# A minibinder against a bacterial pentapeptide repeat protein

The target, a bacterial pentapeptide repeat-containing protein or one domain of it: MRRVFVRRRFEGCSFVGAKLNGARLGVEFAGCDFSSANLSRSFATDCRFVNCTFAEANLSDVHFISCVFEGCDFSAVKSLSGSVARSRFVGGVVALAQLEACITDGVVIR

The starting binder, 65 residues long: QRFRLANIEFGDDEIILYLRNSDDRLYKLTVPANNVVSIKMTKDSLEFKYDDGTKATIKFKDIDQ

Predicted starting complex, target first:
Amino acid sequence: MRRVFVRRRFEGCSFVGAKLNGARLGVEFAGCDFSSANLSRSFATDCRFVNCTFAEANLSDVHFISCVFEGCDFSAVKSLSGSVARSRFVGGVVALAQLEACITDGVVIR
Amino acid sequence: QRFRLANIEFGDDEIILYLRNSDDRLYKLTVPANNVVSIKMTKDSLEFKYDDGTKATIKFKDIDQ
């Protein structure tokens, strides 16, 4: 059975101001800067984000399901809504108030 | 010059990287999707790692001629 999936990984990449609205993110991100990026309506399932920042990023209506956010800083996001169901936030910076507009079923915030 | 990824697109056989420099000039790089494992950005290059262990480097100075 070939159910093993090796996801491609973006490392140290600047996505400052990137137009990623509606993108289907089947990749992992490490040390990436999404400052001012438009990630509205984007999709990620079972993806890892490690040490990423999202200052002034638009995360409206995202579909980030069963994702892991390790060391990620959400303190200065412009907007955050949609679903982060079953996702884990470990380390990093995220406040419960920032997730008020999200579906948070099964979310863990260490 | 600072480079950033302004957009990325995932196709069946390729990844398209849209790069902009500090002057907002747009560069398009097409990368075969099947065998690339990681794309690493440094201050002066993009470094590609492939599933057979080989690597490739594209320096930004060579793009921005």

## The site

The site ran mainly from target Arg7 to Leu20, with a short strand at Arg9, Phe10 and Glu11. Binder strand 4 paired with that strand through the backbones of Val37, Ile39 and Met41. Binder strand 1 made backbone hydrogen bonds to target Ser14 and Lys19, and laid side chains against target Phe10, Cys13, Phe15, Leu20 and Val27.

All structures and changes in binding described here were computed, not measured. Each variant was built on and compared with the parent, the best design up to that point.

## Strands 1 and 4 and the target's aromatic patch

The R4K/I39E/K40R form of the binder was predicted to grip the target far less tightly. It had no reliable placement. In the parent, Arg4 had touched target Ser14 and Val16, Ile39 had rested on target Phe10, and Lys40 on Glu11. Two replacements conserved charge, so the likeliest cause was Glu39, which would put a carboxylate against an aromatic face.

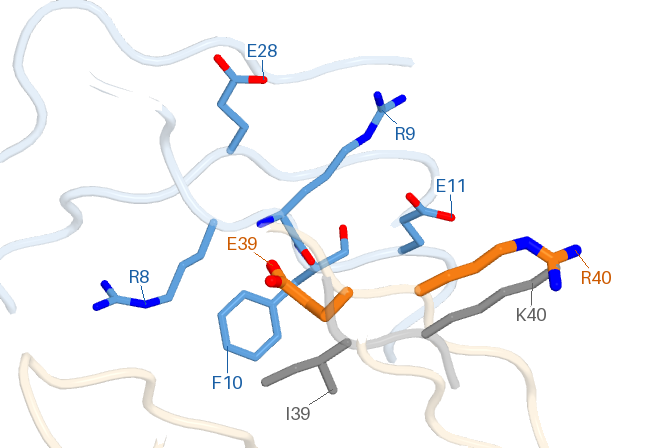
I39E and K40R on the parent's pose near target Arg9, Phe10 and Glu11, with old side chains gray, new ones orange and target residues blue. In every panel, a dashed line is a polar contact in that particular model; the discussion ignores those that don't recur across predictions.

Variant L5R/N34Y, modelled against the target, showed a large loss in affinity. No dependable complex emerged. Binder Asn34 had only grazed target Arg8, whereas Leu5 had nestled among target Phe10, Cys13 and Phe15. Burying arginine there would cost its solvation, a plausible reason for the loss.

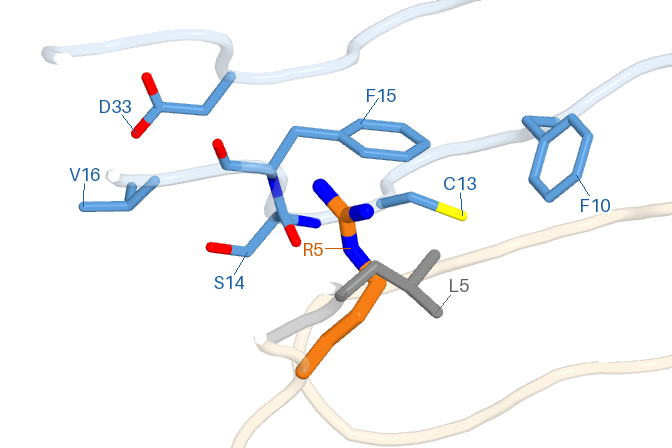
L5R on the parent's pose, beside target Phe10, Cys13 and Phe15.

The A6N/I8L mutation boosted predicted affinity, and this variant became the parent. Binder Asn6 kept alanine's backbone hydrogen bond to target Lys19. Leu8 lay against target Phe10 and Phe15 as isoleucine had, though in this model it missed Leu20. The contacts did not explain the gain, and neither replacement could be credited alone.

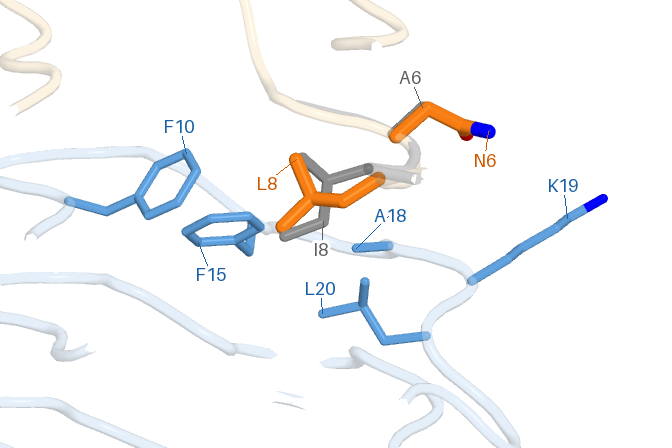
I8L and A6N with target Phe10, Phe15, Lys19 and Leu20.

With R2Y/I39R, the binder was expected to hold the target much more weakly. Its position became uncertain. Binder Arg2 had made no lasting contact, which pointed to the loss of Ile39 from target Phe10. Either sign of charge had now fared badly at position 39, suggesting a need for nonpolar packing.

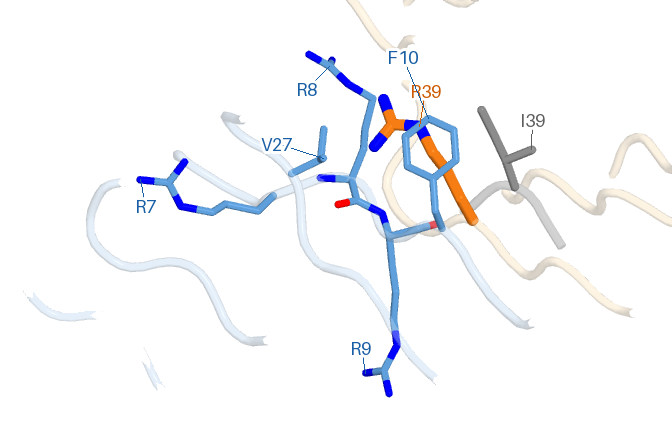
I39R on the parent's pose, near target Arg8, Arg9 and Phe10.

For variant R2L/M41L, the calculation gave a large loss in affinity. Again the binder could not be placed with confidence. Position 2 had been free of steady contacts, but binder Met41 had bonded to the backbone of target Glu11 and lain along Cys13 and Ser14. Leucine is also hydrophobic, so methionine's longer, unbranched shape may have mattered.

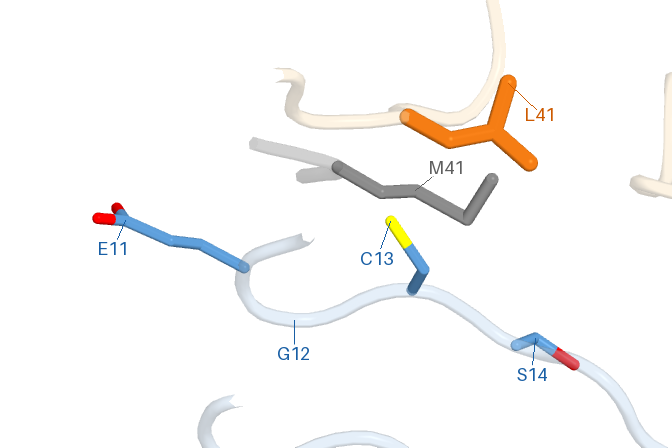
M41L beside target Glu11, Cys13 and Ser14.

The L5K/F10Y mutation severely compromised predicted affinity. The model offered no trustworthy arrangement. Lysine brought a charge to where binder Leu5 had met target Phe10, Cys13 and Phe15, while tyrosine added a hydroxyl to the ring that had touched target Val27. Either could have disturbed the nonpolar surface.

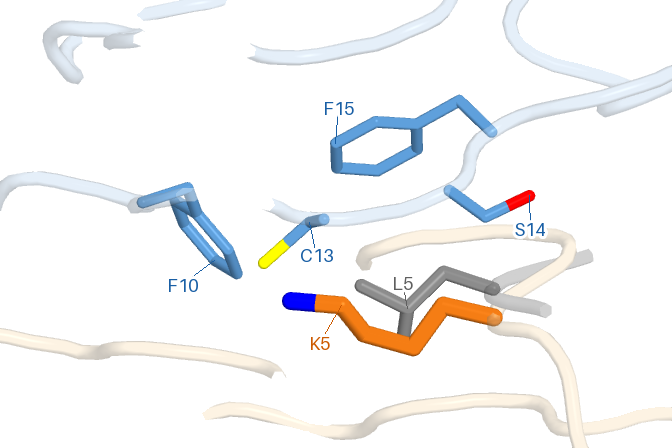
L5K on the parent's pose, among target Phe10, Cys13 and Phe15.

## Strand 4, its preceding loop and the partners on strand 1

The N7S/V36L/K40R form was predicted to grip the target more tightly, and was carried forward. Each new binder residue kept its predecessor's partners: Ser7 brushed target Lys19 and Leu20, Leu36 leaned on Arg8, and Arg40 on Glu11. Leucine may have covered the arginine's aliphatic stem better, but the contacts did not single out a cause. Arg40 was evidently tolerated, strengthening the earlier suspicion of Glu39.

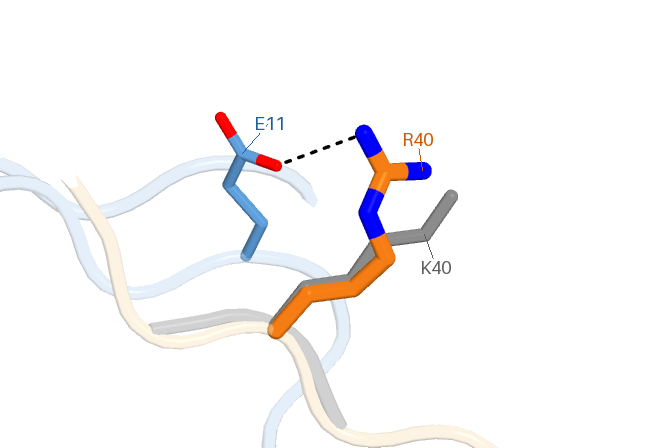
K40R beside target Glu11.

Variant F10T/M41K came out of the modelling with a large loss in affinity. Binder Thr10 exchanged the packing on target Val27 for a hydrogen bond to the backbone of Arg24. Lys41 kept its backbone bond to target Glu11 and touched Cys13, but not Ser14. Binder Asp12 gained a bond to target Arg8, while Leu8 lost target Leu20, which it had reached in this parent. New polar contacts apparently did not repay the lost packing.

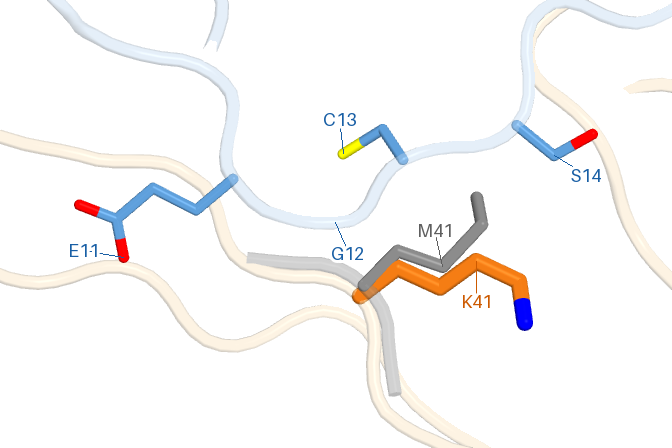
M41K with target Glu11, Cys13 and Ser14.

The N6Q/R40Q/M41A mutation sharply reduced computed affinity. No convincing binding mode remained. Binder Asn6 had held target Lys19 through its backbone, which glutamine could also do. However, Gln40 removed a positive charge beside target Glu11, and Ala41 removed most of the side chain covering Cys13 and Ser14. Both may have contributed.

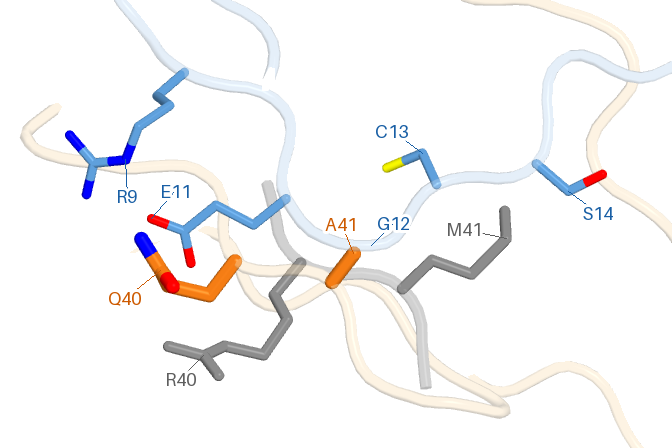
M41A and R40Q on the parent's pose, near target Glu11, Cys13 and Ser14.

The R4Q/L8F/I39R binder was expected to grip far less tightly. Its placement was unresolved. Binder Arg4 had lain on target Ser14 and Val16, and Leu8 against Phe10, Phe15 and Leu20, where an aromatic ring might have been crowded. Arginine also displaced Ile39 from target Phe10 again, so the result said little about the other replacements.

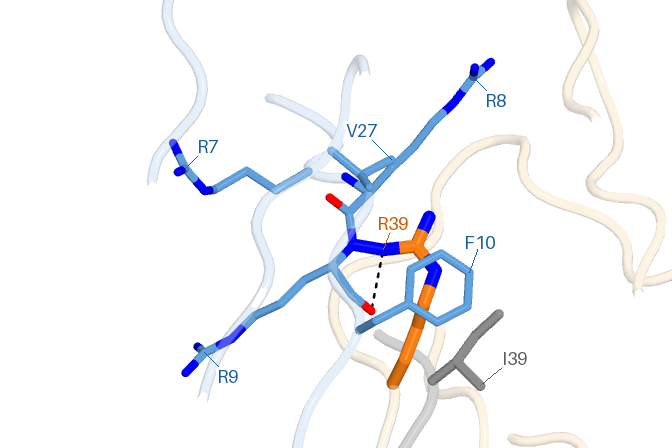
I39R near target Arg8, Arg9 and Phe10.

Variant L8A/L36F, evaluated by computation, suffered a large loss in affinity. Binder Ala8 only skimmed target Leu20 and no longer reached Phe10 or Phe15, while Phe36 still rested on Arg8. Binder Phe10 and Ile15 picked up contact with target Phe10, and the former with Leu25 too. These additions seemingly could not make up for the space left at position 8.

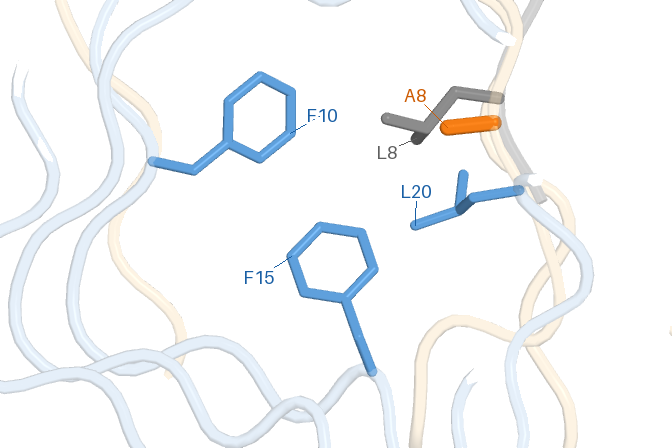
L8A facing target Phe10, Phe15 and Leu20.

The A33E/L36Q mutation greatly compromised predicted affinity. Binder Ala33 had hydrogen-bonded to target Arg8 through its backbone; Glu33 instead packed against that arginine and formed a salt bridge. Gln36, meanwhile, scarcely reached Arg8. An exposed salt bridge competes with water, and may have been worth less than the backbone bond and leucine packing together.

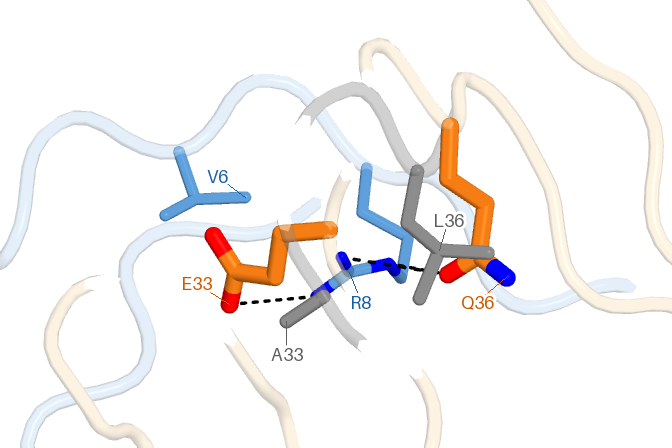
L36Q and A33E near target Val6 and Arg8.

## Strand 1 and its neighbours across the sheet

The R4T/F10Q/M41L form had a much weaker predicted grip. Binder Thr4 kept target Ser14 but lost Val16, and Gln10 left Val27 to hydrogen-bond with Arg8. Binder Leu8 lost target Leu20, and Leu17 lost target Phe10. Leu41 retained all of methionine's partners, so the contacts pointed more toward position 10, although both variants containing M41L had fared poorly.

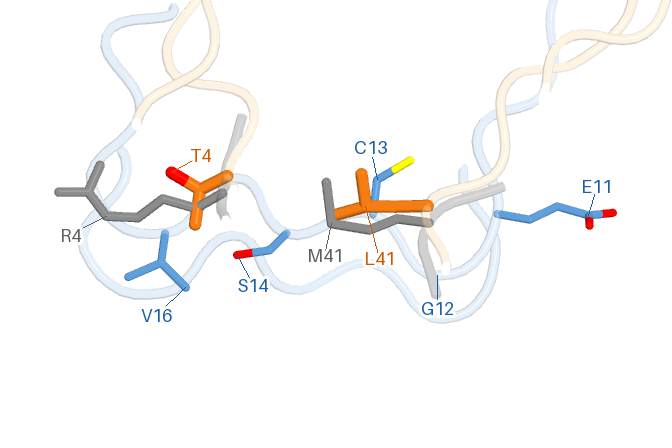
M41L and R4T with target Glu11, Cys13, Ser14 and Val16.

Variant L5N/L8K showed a steep fall in modelled affinity. The binder found no well-defined position. Both of its leucines had covered target Phe10 and Phe15, and replacing them with an amide and a charged amine probably stripped the interface of its hydrophobic centre.

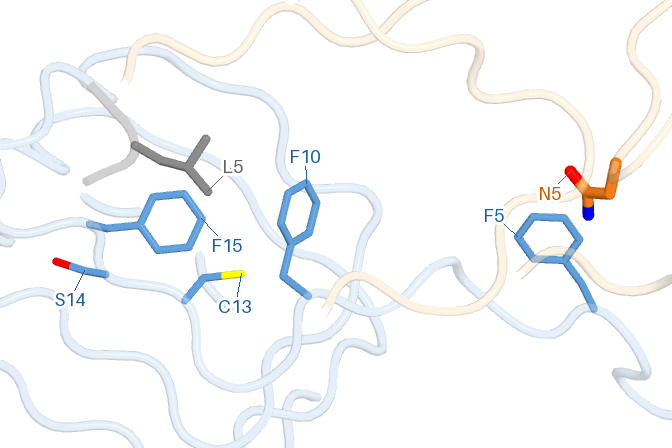
L5N on the parent's pose, near target Phe10, Cys13 and Phe15.

The R4A/L5I mutation raised predicted affinity, giving a new parent. Binder Ile5 preserved leucine's packing on target Phe10, Cys13 and Phe15 and its backbone bond to Ser14. Ala4 touched Ser14 but gave up Val16, whose backbone now took a hydrogen bond from binder Arg20. Isoleucine favors strand conformations, and the smaller residue 4 may have made room for Arg20, but the two effects were not separated.

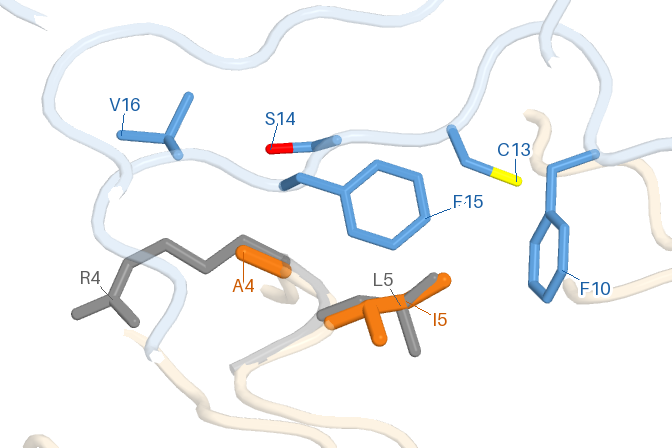
L5I and R4A with target Phe10, Cys13, Ser14, Phe15 and Val16.

The R20T/L36V form was computed to grip the target far less tightly. Binder Thr20 lost the bond to target Val16, and Val36 made a backbone hydrogen bond to Arg8 in place of leucine's packing. The binder shifted, and its Leu17 came off target Phe10. Valine had served at position 36 in earlier parents, which cast more suspicion on the loss of Arg20.

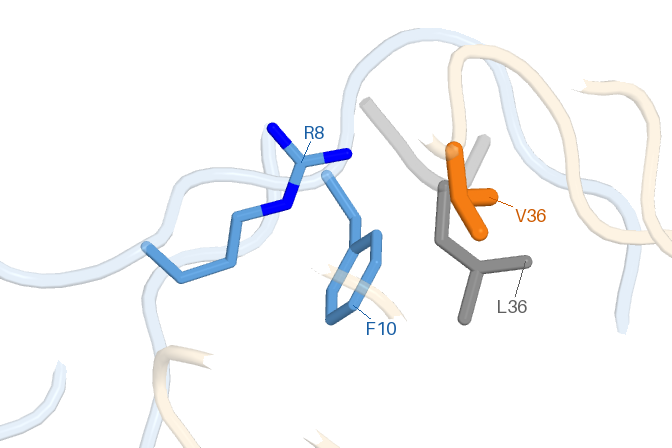
L36V near target Arg8 and Phe10, with the parent laid onto the variant's pose.

For variant F10Y/D12S/I39T, the prediction was a large loss in affinity. Binder Tyr10 left target Val27 and made only glancing contacts, and Ser12 lost aspartate's slight touch on Arg8. Thr39 retained the strand pairing and contact with target Phe10, though with a more polar side chain. Binder Leu17 and Leu36 also lost target Phe10 and Arg8, respectively, suggesting that packing had loosened broadly.

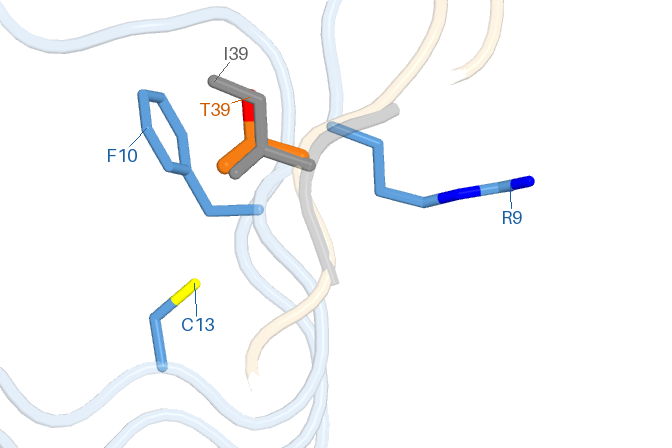
I39T with target Arg9, Phe10 and Cys13.

The L8M/A33G/K55R mutation left predicted affinity about the same, and the parent was retained. Binder Met8 still covered target Phe10 and Phe15, reaching Phe29 instead of Leu20. Gly33 kept the backbone bond to target Arg8, and position 55 stayed clear of the target. Binder Leu36 lost Arg8, but binder Phe10, Ile15 and Arg20 gained contacts with target Phe10, Arg8 and Gly17, respectively. These exchanges may have balanced out.

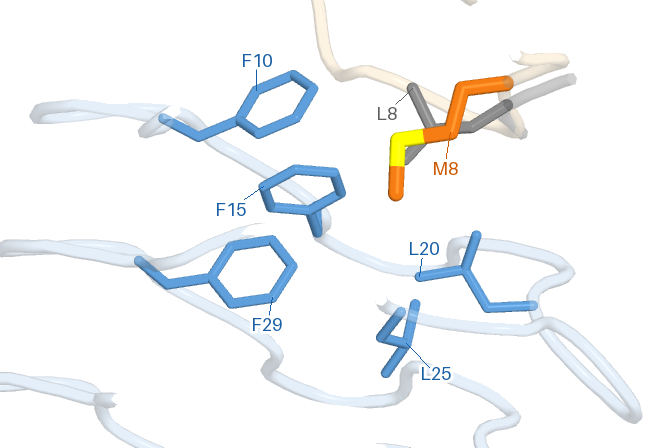
L8M among target Phe10, Phe15, Leu20 and Phe29.

The D24G/T42V form was predicted to grip about as tightly, so it was not adopted. Neither binder position, on strands 3 and 4, made steady contact with the target before or after, consistent with the lack of effect.

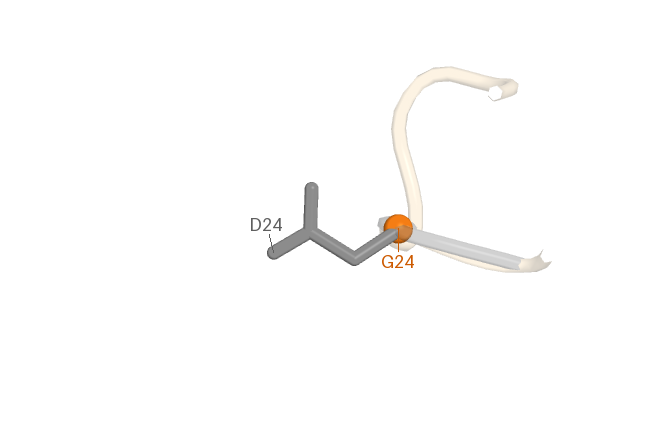
D24G, with no target residue close enough to be drawn.

## What the target wants from a binder

The best design combined A6N/I8L, N7S/V36L/K40R and R4A/L5I. It was predicted to bind far better than the starting binder, with a confidently modelled interface.

Its sequence: QRFAINSLEFGDDEIILYLRNSDDRLYKLTVPANNLVSIRMTKDSLEFKYDDGTKATIKFKDIDQ

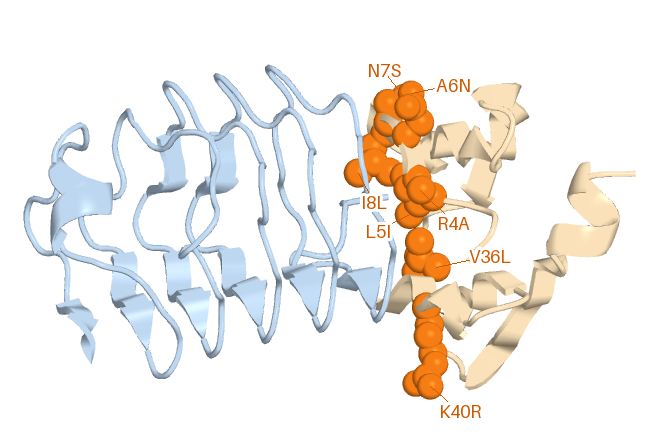
The whole final complex, with the target pale blue, the binder pale orange and side chains that differ from the start as orange spheres.

The predictions favored backbone pairing around a nonpolar centre. Binder positions 37, 39 and 41 paired with target Arg9 and Glu11, and positions 5 and 6 with Ser14 and Lys19. Over target Phe10 and Phe15, the models preferred medium-sized hydrophobic side chains: isoleucine or leucine at binder position 5, leucine at 8 with methionine tolerated, and isoleucine at 39, supported by Leu17. Every variant replacing binder Phe10 or Met41 did much worse, so both seemed worth keeping.

At the rim, the favored design had binder Leu36 against target Arg8, Arg40 beside Glu11, and a small residue at 4 with Arg20 reaching the backbone of target Val16. These preferences were inferred from combined replacements.

The predictions argued against charged or polar side chains at binder positions 5, 8, 10 and 39, against making position 8 very small, and against trading nonpolar packing for an extra hydrogen bond or salt bridge.